# A minibinder along the strand of a FeoA-like domain

An arginine on one of the target's strands was met by three side chains of the starting binder while its backbone paired with a binder strand. The target was the ferrous iron transporter FeoA-like domain-containing protein from Gemmatimonadota, and the binder was a 94-residue minibinder. All structures were predicted, and effects on binding came from scoring those models, not from measurement.

Target sequence: MTSIQLPTLQSPSTAAARTTCALNACPAGTRVTVVDIECSGDEACRLRSLGFCEGTSVNVIDARDAMLLEVRGTRIALGSALTAGITVRPANARA

Starting binder: DMYDRFAMEIVNEAGEILGKSGTAVEIEPREKRIRISIFSYKRRRMSEKQKEKLRKILEKYAEKIRERVPIKEIKEVEENPGGDLLWINLIKKN

Structure prediction before any mutation:
């Protein structure tokens, strides 16, 4: 086997075995880590003040039209456009 | 849990007023207080009519929390100078 399904990326952001995705694609019951916020400056500042900074751990509690998240005991419910603008990766399960 | 349910209910109700996709809600329970916040992410100021409706939502859920948590005082709804954030604080009994 020479190269069939290697995780090879043309994108400059990641080439690791871990994949990133939009927060709105995460199922309930998962823990994720914030990688990036794609919003304009004012929106990104507001999201960061809610705790959505790079490296922040977020629990996805409910994932219907709006998403219910938990960050350090605080419950945060976000509309769908906001969760589409937050890039996350799965939390490390091998700890 | 009560805060999980309330946060989802508030974001849905506020989303009907502000636009479903750009609305966020925070419930922050702390040792001495609980804060409920409604945020608009569209950079637009909320209109006075929108703020009045959102204030009623915040007051309603503050009362719902007081039914289950010993609350000494429910403060007046506050807003930021930019007009895109409203919040209410509930002061817990000792």
């Amino acid at each position: 086997m020479t190269s069939i399904q290697l995780p090879t990326l043309q994108s400059p952001s990641t080439a690791a075995a871990r994949t990133t995705c939009a927060l709105n694609a995460c199922p309930a019951g998962t823990r994720v880590t914030v990688v990036d916020i794609e919003c304009s400056g004012d929106e990104a500042c507001r999201l960061r003040s809610l705790g959505f900074c790079e490296g922040t751990s977020v629990n996805v509690i409910d994932a219907r039209d709006a998403m219910l998240l938990e960050v350090r005991g605080t419950r945060i419910a976000l509309g769908s456009a906001l969760t589409a603008g937050i890039t996350v990766r799965p939390a490390n399960a091998r700890a | 849990d009560m805060y999980d349910r309330f946060a989802m209910e508030i974001v849905n109700e506020a989303g009907e007023i502000l636009g479903k996709s750009g609305t966020a809600v925070e419930i922050e329970p702390r040792e001495k207080r609980i804060r409920i916040s409604i945020f608009s992410y569209k950079r637009r100021r909320m209109s006075e009519k929108q703020k009045e409706k959102l204030r009623k939502i915040l007051e309603k859920y503050a009362e719902k929390i007081r039914e289950r948590v010993p609350i000494k005082e429910i403060k007046e709804v506050e807003e930021n100078p930019g007009g895109d954030l409203l919040w209410i604080n509930l002061i817990k009994k000792n």

That arginine was Arg75. The binder's first strand and the preceding loop ran along target Arg75 to Ala81, its first helix covered target Ala66 and Leu68, and its Phe39, Tyr41 and Asp84 met the target helix bearing Arg46. Each trial made swaps in the best binder so far, called the reference.

## The first helix and its neighbours

Trial 1, p.Tyr3Glu/p.Val25Met, was level with the reference by the score. Binder position 3 stopped packing on target Arg75, while Met25 kept the backbone hydrogen bond to target Ala77 and added packing there. Loss and gain may have cancelled, and neither swap was kept.

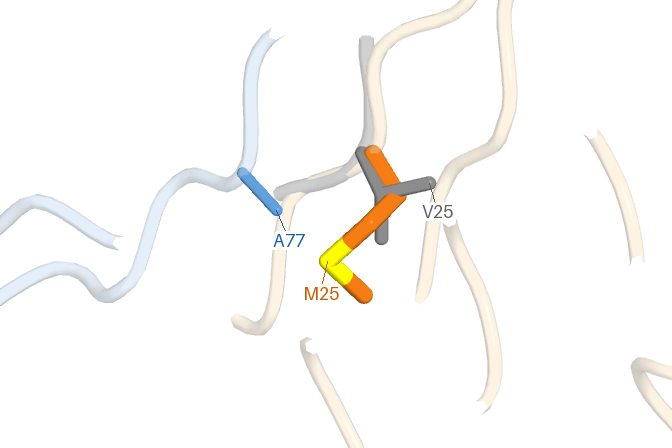
The p.Val25Met swap beside target Ala77, with the old side chain gray, the new one orange and the target blue. The close-ups each come from a single predicted structure, whose polar contacts are dashed; a bond that most other predictions lack is treated as absent in the text.

Trial 2, p.Val11Glu/p.Ile27Phe/p.Tyr41Asp/p.Leu85Phe, also left predicted binding about the same and was set aside. Binder Glu11 hydrogen-bonded to the backbone of target Gly79, and Phe27 leaned on target Arg75. Asp41 lost the tyrosine's packing on target Arg46 and Leu47 and brought a like charge near target Glu43, perhaps offsetting those gains.

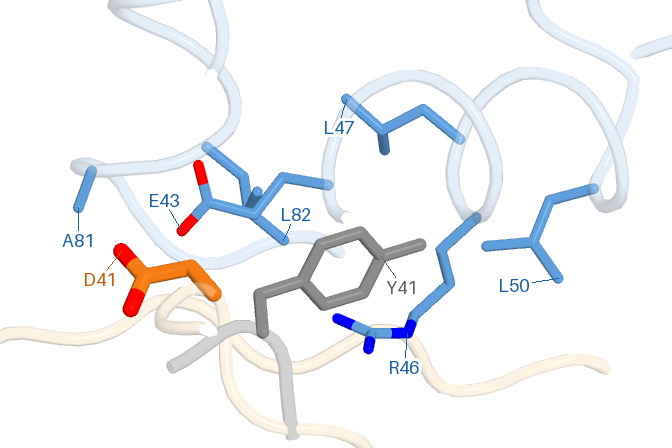
The p.Tyr41Asp swap among target Glu43, Arg46, Leu47 and Leu82.

Trial 3, p.Tyr3Gln/p.Asp4Phe, gave a far poorer predicted binder that could not be placed reliably. Both original residues had engaged target Arg75, Tyr3 by packing and Asp4 through a salt bridge. Phenylalanine cannot supply that polar pairing and may have been too bulky.

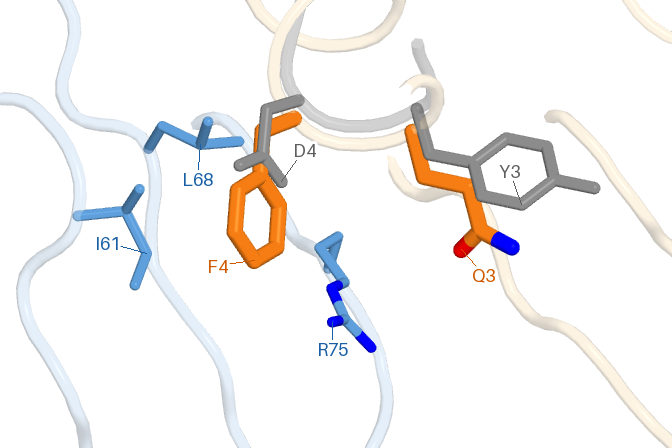
The p.Tyr3Gln/p.Asp4Phe swaps near target Ile61, Leu68 and Arg75.

Trial 4, p.Asp4Met/p.Tyr41Val, was inferior by the score, and its binding mode was uncertain. It removed both the charge facing target Arg75 and the ring resting on target Arg46, Leu47 and Leu82. Either loss could have contributed.

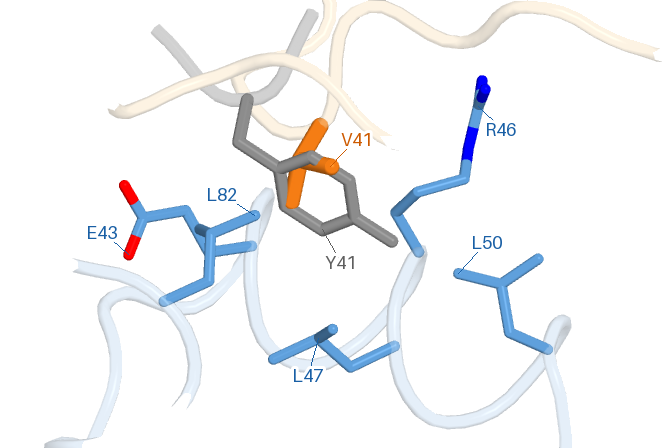
The p.Tyr41Val swap facing target Arg46, Leu47 and Leu82.

Trial 5, p.Asp4Asn/p.Arg43Ser, produced a far better predicted binder and became the reference. Binder Asn4 still lay against target Leu68, but met target Arg75 with a neutral hydrogen bond in place of the salt bridge. Binder position 43 had no stable target contact before or after. These contacts did not explain so large a gain, and neither swap was tested alone.

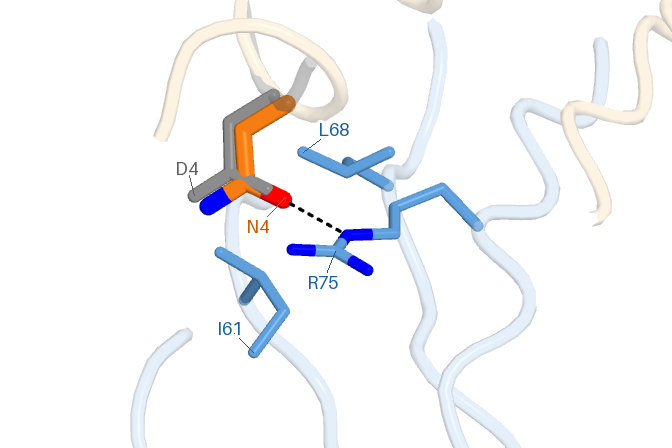
The p.Asp4Asn swap with target Ile61, Leu68 and Arg75.

## The sheet and its flanks

Trial 6, p.Tyr3Gln/p.Ile27Val/p.Phe39Val/p.Asp84Leu, was far inferior to the new reference by the score. No dependable complex emerged. The swaps removed the ring on target Arg75, the ring on target Arg46 and Leu50, and the charge paired with Arg46, plausibly weakening both sides of the site.

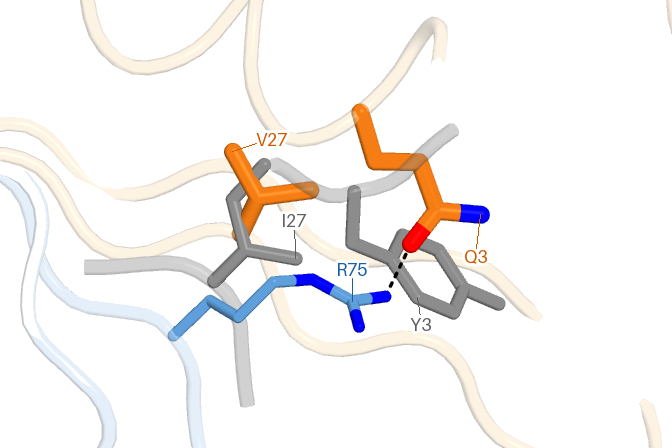
The p.Tyr3Gln/p.Ile27Val swaps around target Arg75.

Trial 7, p.Met8Leu/p.Glu26Phe/p.Ile27Tyr/p.Phe39Tyr, yielded a poorer predicted binder. Binder Phe26 reached target Leu47, Leu50 and Ile76 but left Thr74, and Tyr39 lost contact with target Leu50. Leu8 traded target Ala66 for Asp62, a less natural partner for a hydrocarbon. The added hydrophobic contact did not pay off in this combination.

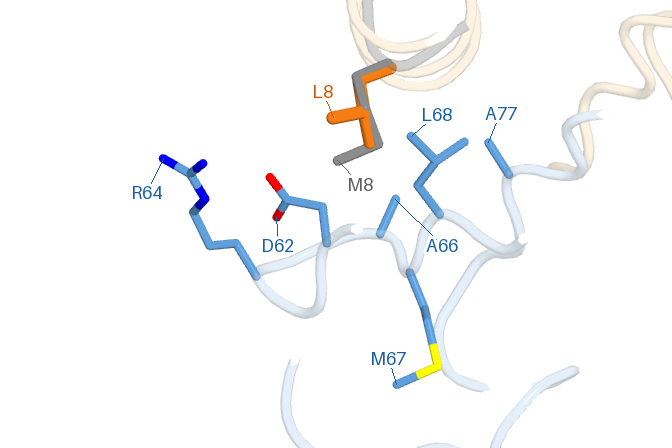
The p.Met8Leu swap near target Asp62, Ala66 and Leu68.

Trial 8, p.Ala7Trp/p.Glu26Thr/p.Phe39Glu/p.Arg44Asn, was much inferior by the score and had no trustworthy placement. Binder Ala7 had only grazed target Leu68, Arg75 and Ala77, and tryptophan may not have fitted that space. Glu39 also put a charge where a ring had covered target Leu50.

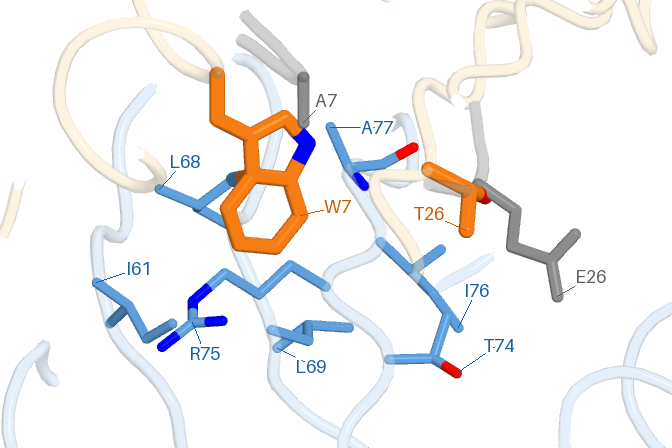
The p.Ala7Trp/p.Glu26Thr swaps with target Leu68, Thr74, Arg75 and Ala77.

Trial 9, p.Tyr3Phe/p.Lys20Met/p.Glu28Arg/p.Leu85Ile, scored on a par with the reference, which stayed. Binder Phe3 still rested on target Arg75, suggesting that the hydroxyl was dispensable. Position 28 touched target Thr74 with either charge, binder Arg30 gained a hydrogen bond to that threonine, and Met20 remained peripheral.

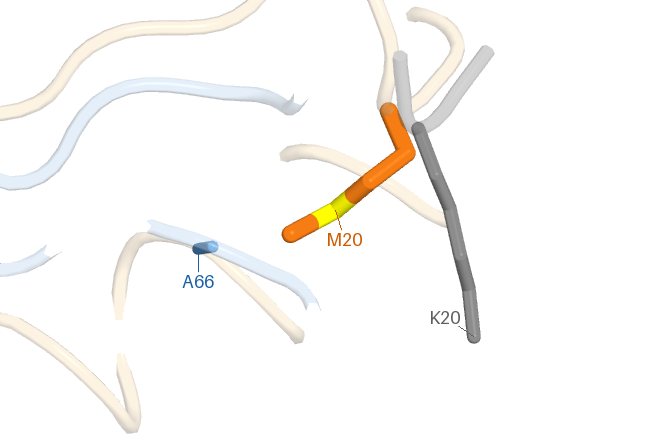
The p.Lys20Met swap beside target Ala66.

## The pairing strand and its entry loop

Trial 10, p.Ser21Ala/p.Thr23Tyr, made a far poorer predicted binder. Binder Tyr23 kept its backbone bond to target Gly79 and packed against it, but Ala21 lost the backbone bond to target Ala81. Since that bond needs no particular side chain, the loop had probably moved.

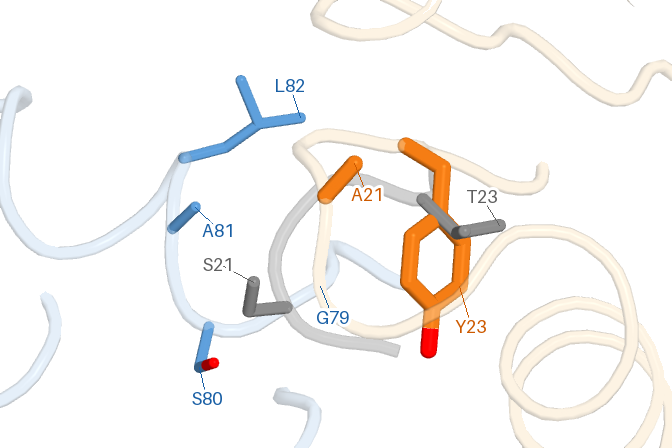
The p.Ser21Ala/p.Thr23Tyr swaps along target Gly79 to Leu82.

Trial 11, p.Ser21Pro/p.Gly22Ser/p.Val25Ile/p.Phe39Tyr, was superior by the score, and all four swaps were carried forward. Binder Pro21 preserved the backbone bond to target Ala81, Ile25 added packing on target Ala77, and Tyr39 kept target Leu50 while leaving Arg46. Gaining proline and losing glycine may have stiffened the loop, though no swap could be credited separately.

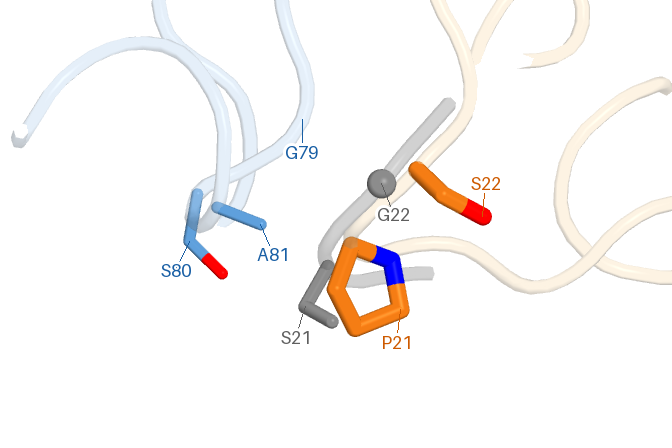
The p.Ser21Pro/p.Gly22Ser swaps beside target Gly79, Ser80 and Ala81.

Trial 12, p.Ala7Leu/p.Pro21Ile/p.Glu26Pro/p.Asp84Leu, was a much poorer predicted binder than this reference. The binder shifted, Thr23 and Ile25 lost their backbone bonds to target Gly79 and Ala77, and Ile21 bonded to Gly79 instead of Ala81. Proline lacks an amide hydrogen and may have disrupted the strand at position 26. Leu84 also gave up the salt bridge to target Arg46.

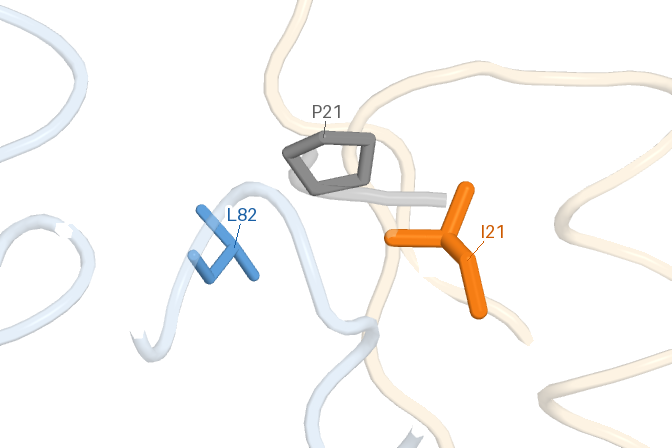
The p.Pro21Ile swap near target Leu82, with the old binder laid onto the variant's pose.

Trial 13, p.Asp1Asn/p.Ile25Val/p.Ile27Ser/p.Glu28Asp, proved far inferior by the score, with no reliable arrangement of the chains. It neutralised a salt-bridge partner of target Arg75 and shortened the side chain on target Ala77. Serine and aspartate also favor strands less than the residues they replaced, which may have loosened the pairing.

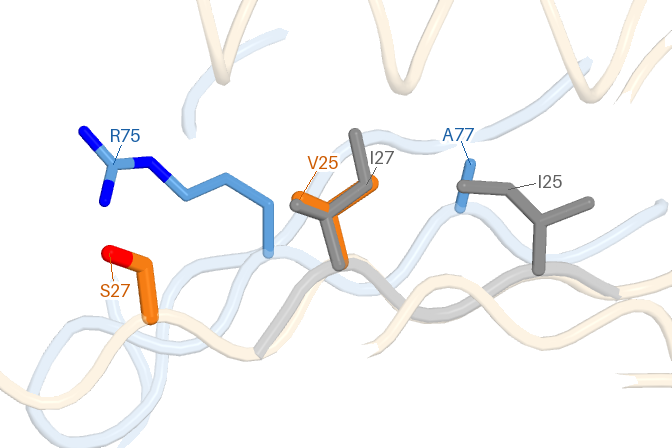
The p.Ile25Val/p.Ile27Ser swaps by target Arg75 and Ala77, laid onto the reference pose.

Trial 14, p.Ala24Met/p.Ile25Trp/p.Ile27Asp/p.Ser40Asp, gave a far poorer predicted binder whose position was unresolved. Binder Ala24 and Ile25 had sat against target Leu78 and Ala77, so larger side chains might have held the strands apart. Aspartate at position 27 was another possible cause.

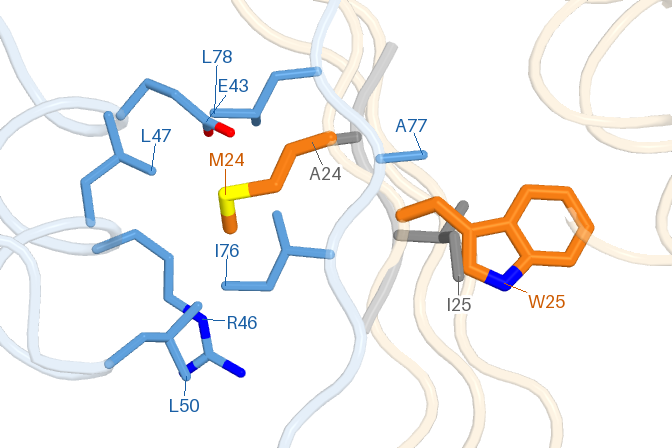
The p.Ala24Met/p.Ile25Trp swaps near target Leu50, Ile76, Ala77 and Leu78.

## The loops facing the target helix

Trial 15, p.Ile27Asp/p.Tyr41Ile, was greatly inferior by the score. Binder Ile41 still packed against the target helix, but Asp27 lost the backbone bond to target Arg75. The binder slid, its Thr23 pairing with target Ala77 instead of Gly79, and the bonds from Pro21 and Ile25 disappeared. Disturbed strand register seemed the likeliest explanation.

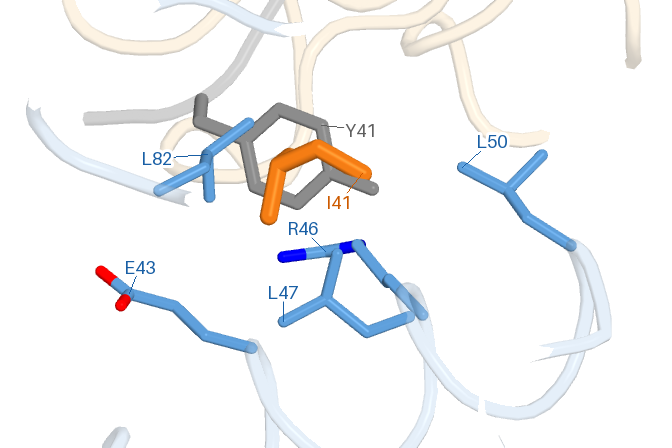
The p.Tyr41Ile swap among target Glu43, Arg46, Leu47 and Leu82.

Trial 16, p.Asn4Thr/p.Tyr41Gly, resulted in a poorer predicted binder. Binder Thr4 stayed on target Leu68 but made no hydrogen bond to target Arg75. Gly41, lacking a side chain, only brushed target Glu43 and Leu82, so both swaps thinned the interface.

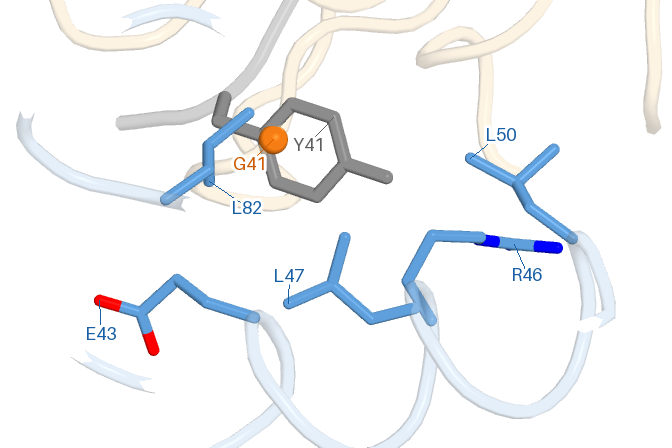
The p.Tyr41Gly swap facing target Glu43, Arg46 and Leu82.

Trial 17, p.Met8Glu/p.Pro21Val/p.Tyr41Pro/p.Lys42Glu, came out far inferior by the score. Binder Glu8 formed a salt bridge with target Arg64 but lay near target Asp62, while Glu42 approached target Glu43. Pro41 lost the tyrosine's packing, and binder Asp84 lost its bridge to target Arg46. Repulsion and lost contacts probably outweighed the new ion pair.

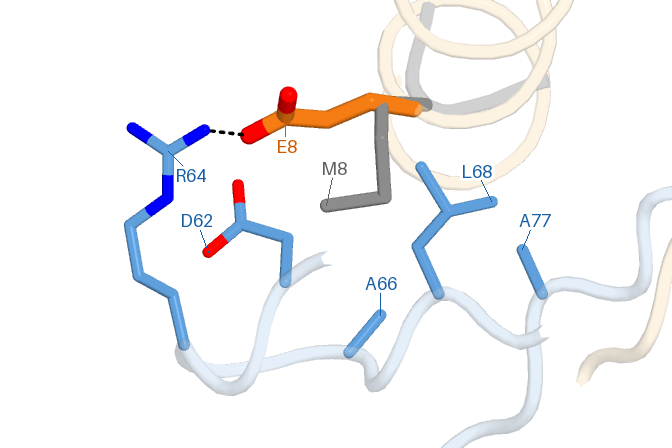
The p.Met8Glu swap near target Asp62, Arg64, Ala66 and Leu68.

Trial 18, p.Asn4Asp/p.Gly19Lys/p.Glu31Lys/p.Asp84Asn, was a far poorer predicted binder. Binder Asp4 restored the salt bridge to target Arg75, Asn84 lost the one to target Arg46, and neither lysine made a lasting contact. This fitted a preference for Asn4, Asp84 or both, without separating them.

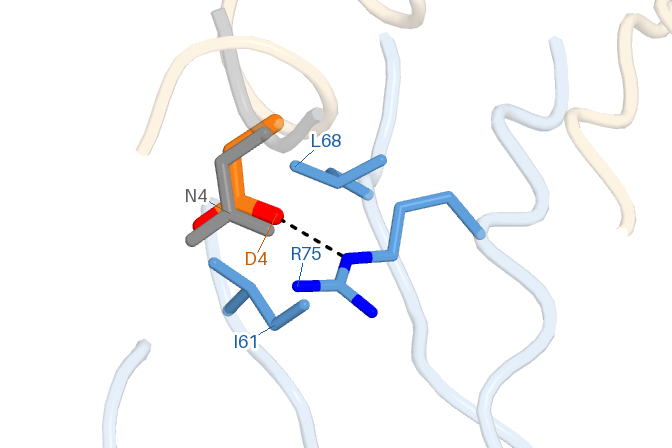
The p.Asn4Asp swap with target Ile61, Leu68 and Arg75.

## The whole interface

The best design came from trial 11 and carried p.Asp4Asn/p.Ser21Pro/p.Gly22Ser/p.Val25Ile/p.Phe39Tyr/p.Arg43Ser. It was a far better predicted binder than the start, with a confidently modelled interface.

Final binder: DMYNRFAMEIVNEAGEILGKPSTAIEIEPREKRIRISIYSYKSRRMSEKQKEKLRKILEKYAEKIRERVPIKEIKEVEENPGGDLLWINLIKKN

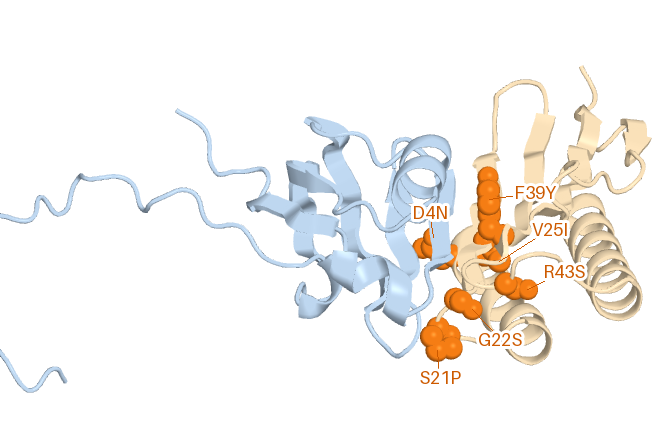
The final complex, with the target pale blue, the binder pale orange and side chains differing from the start as orange spheres.

The predictions favored a binder strand held in register, with positions 21, 23, 25 and 27 making backbone bonds to target Ala81, Gly79, Ala77 and Arg75. Because swaps always came in groups, the side-chain preferences were inferences. The strand appeared to suit a small residue at 24, a medium hydrophobic one at 25, and isoleucine or phenylalanine at 27, with proline or serine at 21 in the entry loop.

On one flank, the favored design surrounded target Arg75 with Asp1, an aromatic ring at 3 and Asn4, and laid hydrophobic Met8 over target Ala66 and Leu68. On the other, it placed a ring at 39 on target Leu50, Tyr41 on the target helix and Asp84 opposite target Arg46. The rings at 3 and 41 were each replaceable in one combination.

The predictions disfavored combinations that put proline at 26, serine or aspartate at 27, or bulky groups at 4, 7, 23 or 24. They also went against those that removed the charge at 84 or placed acids at both 8 and 42, beside the target's own.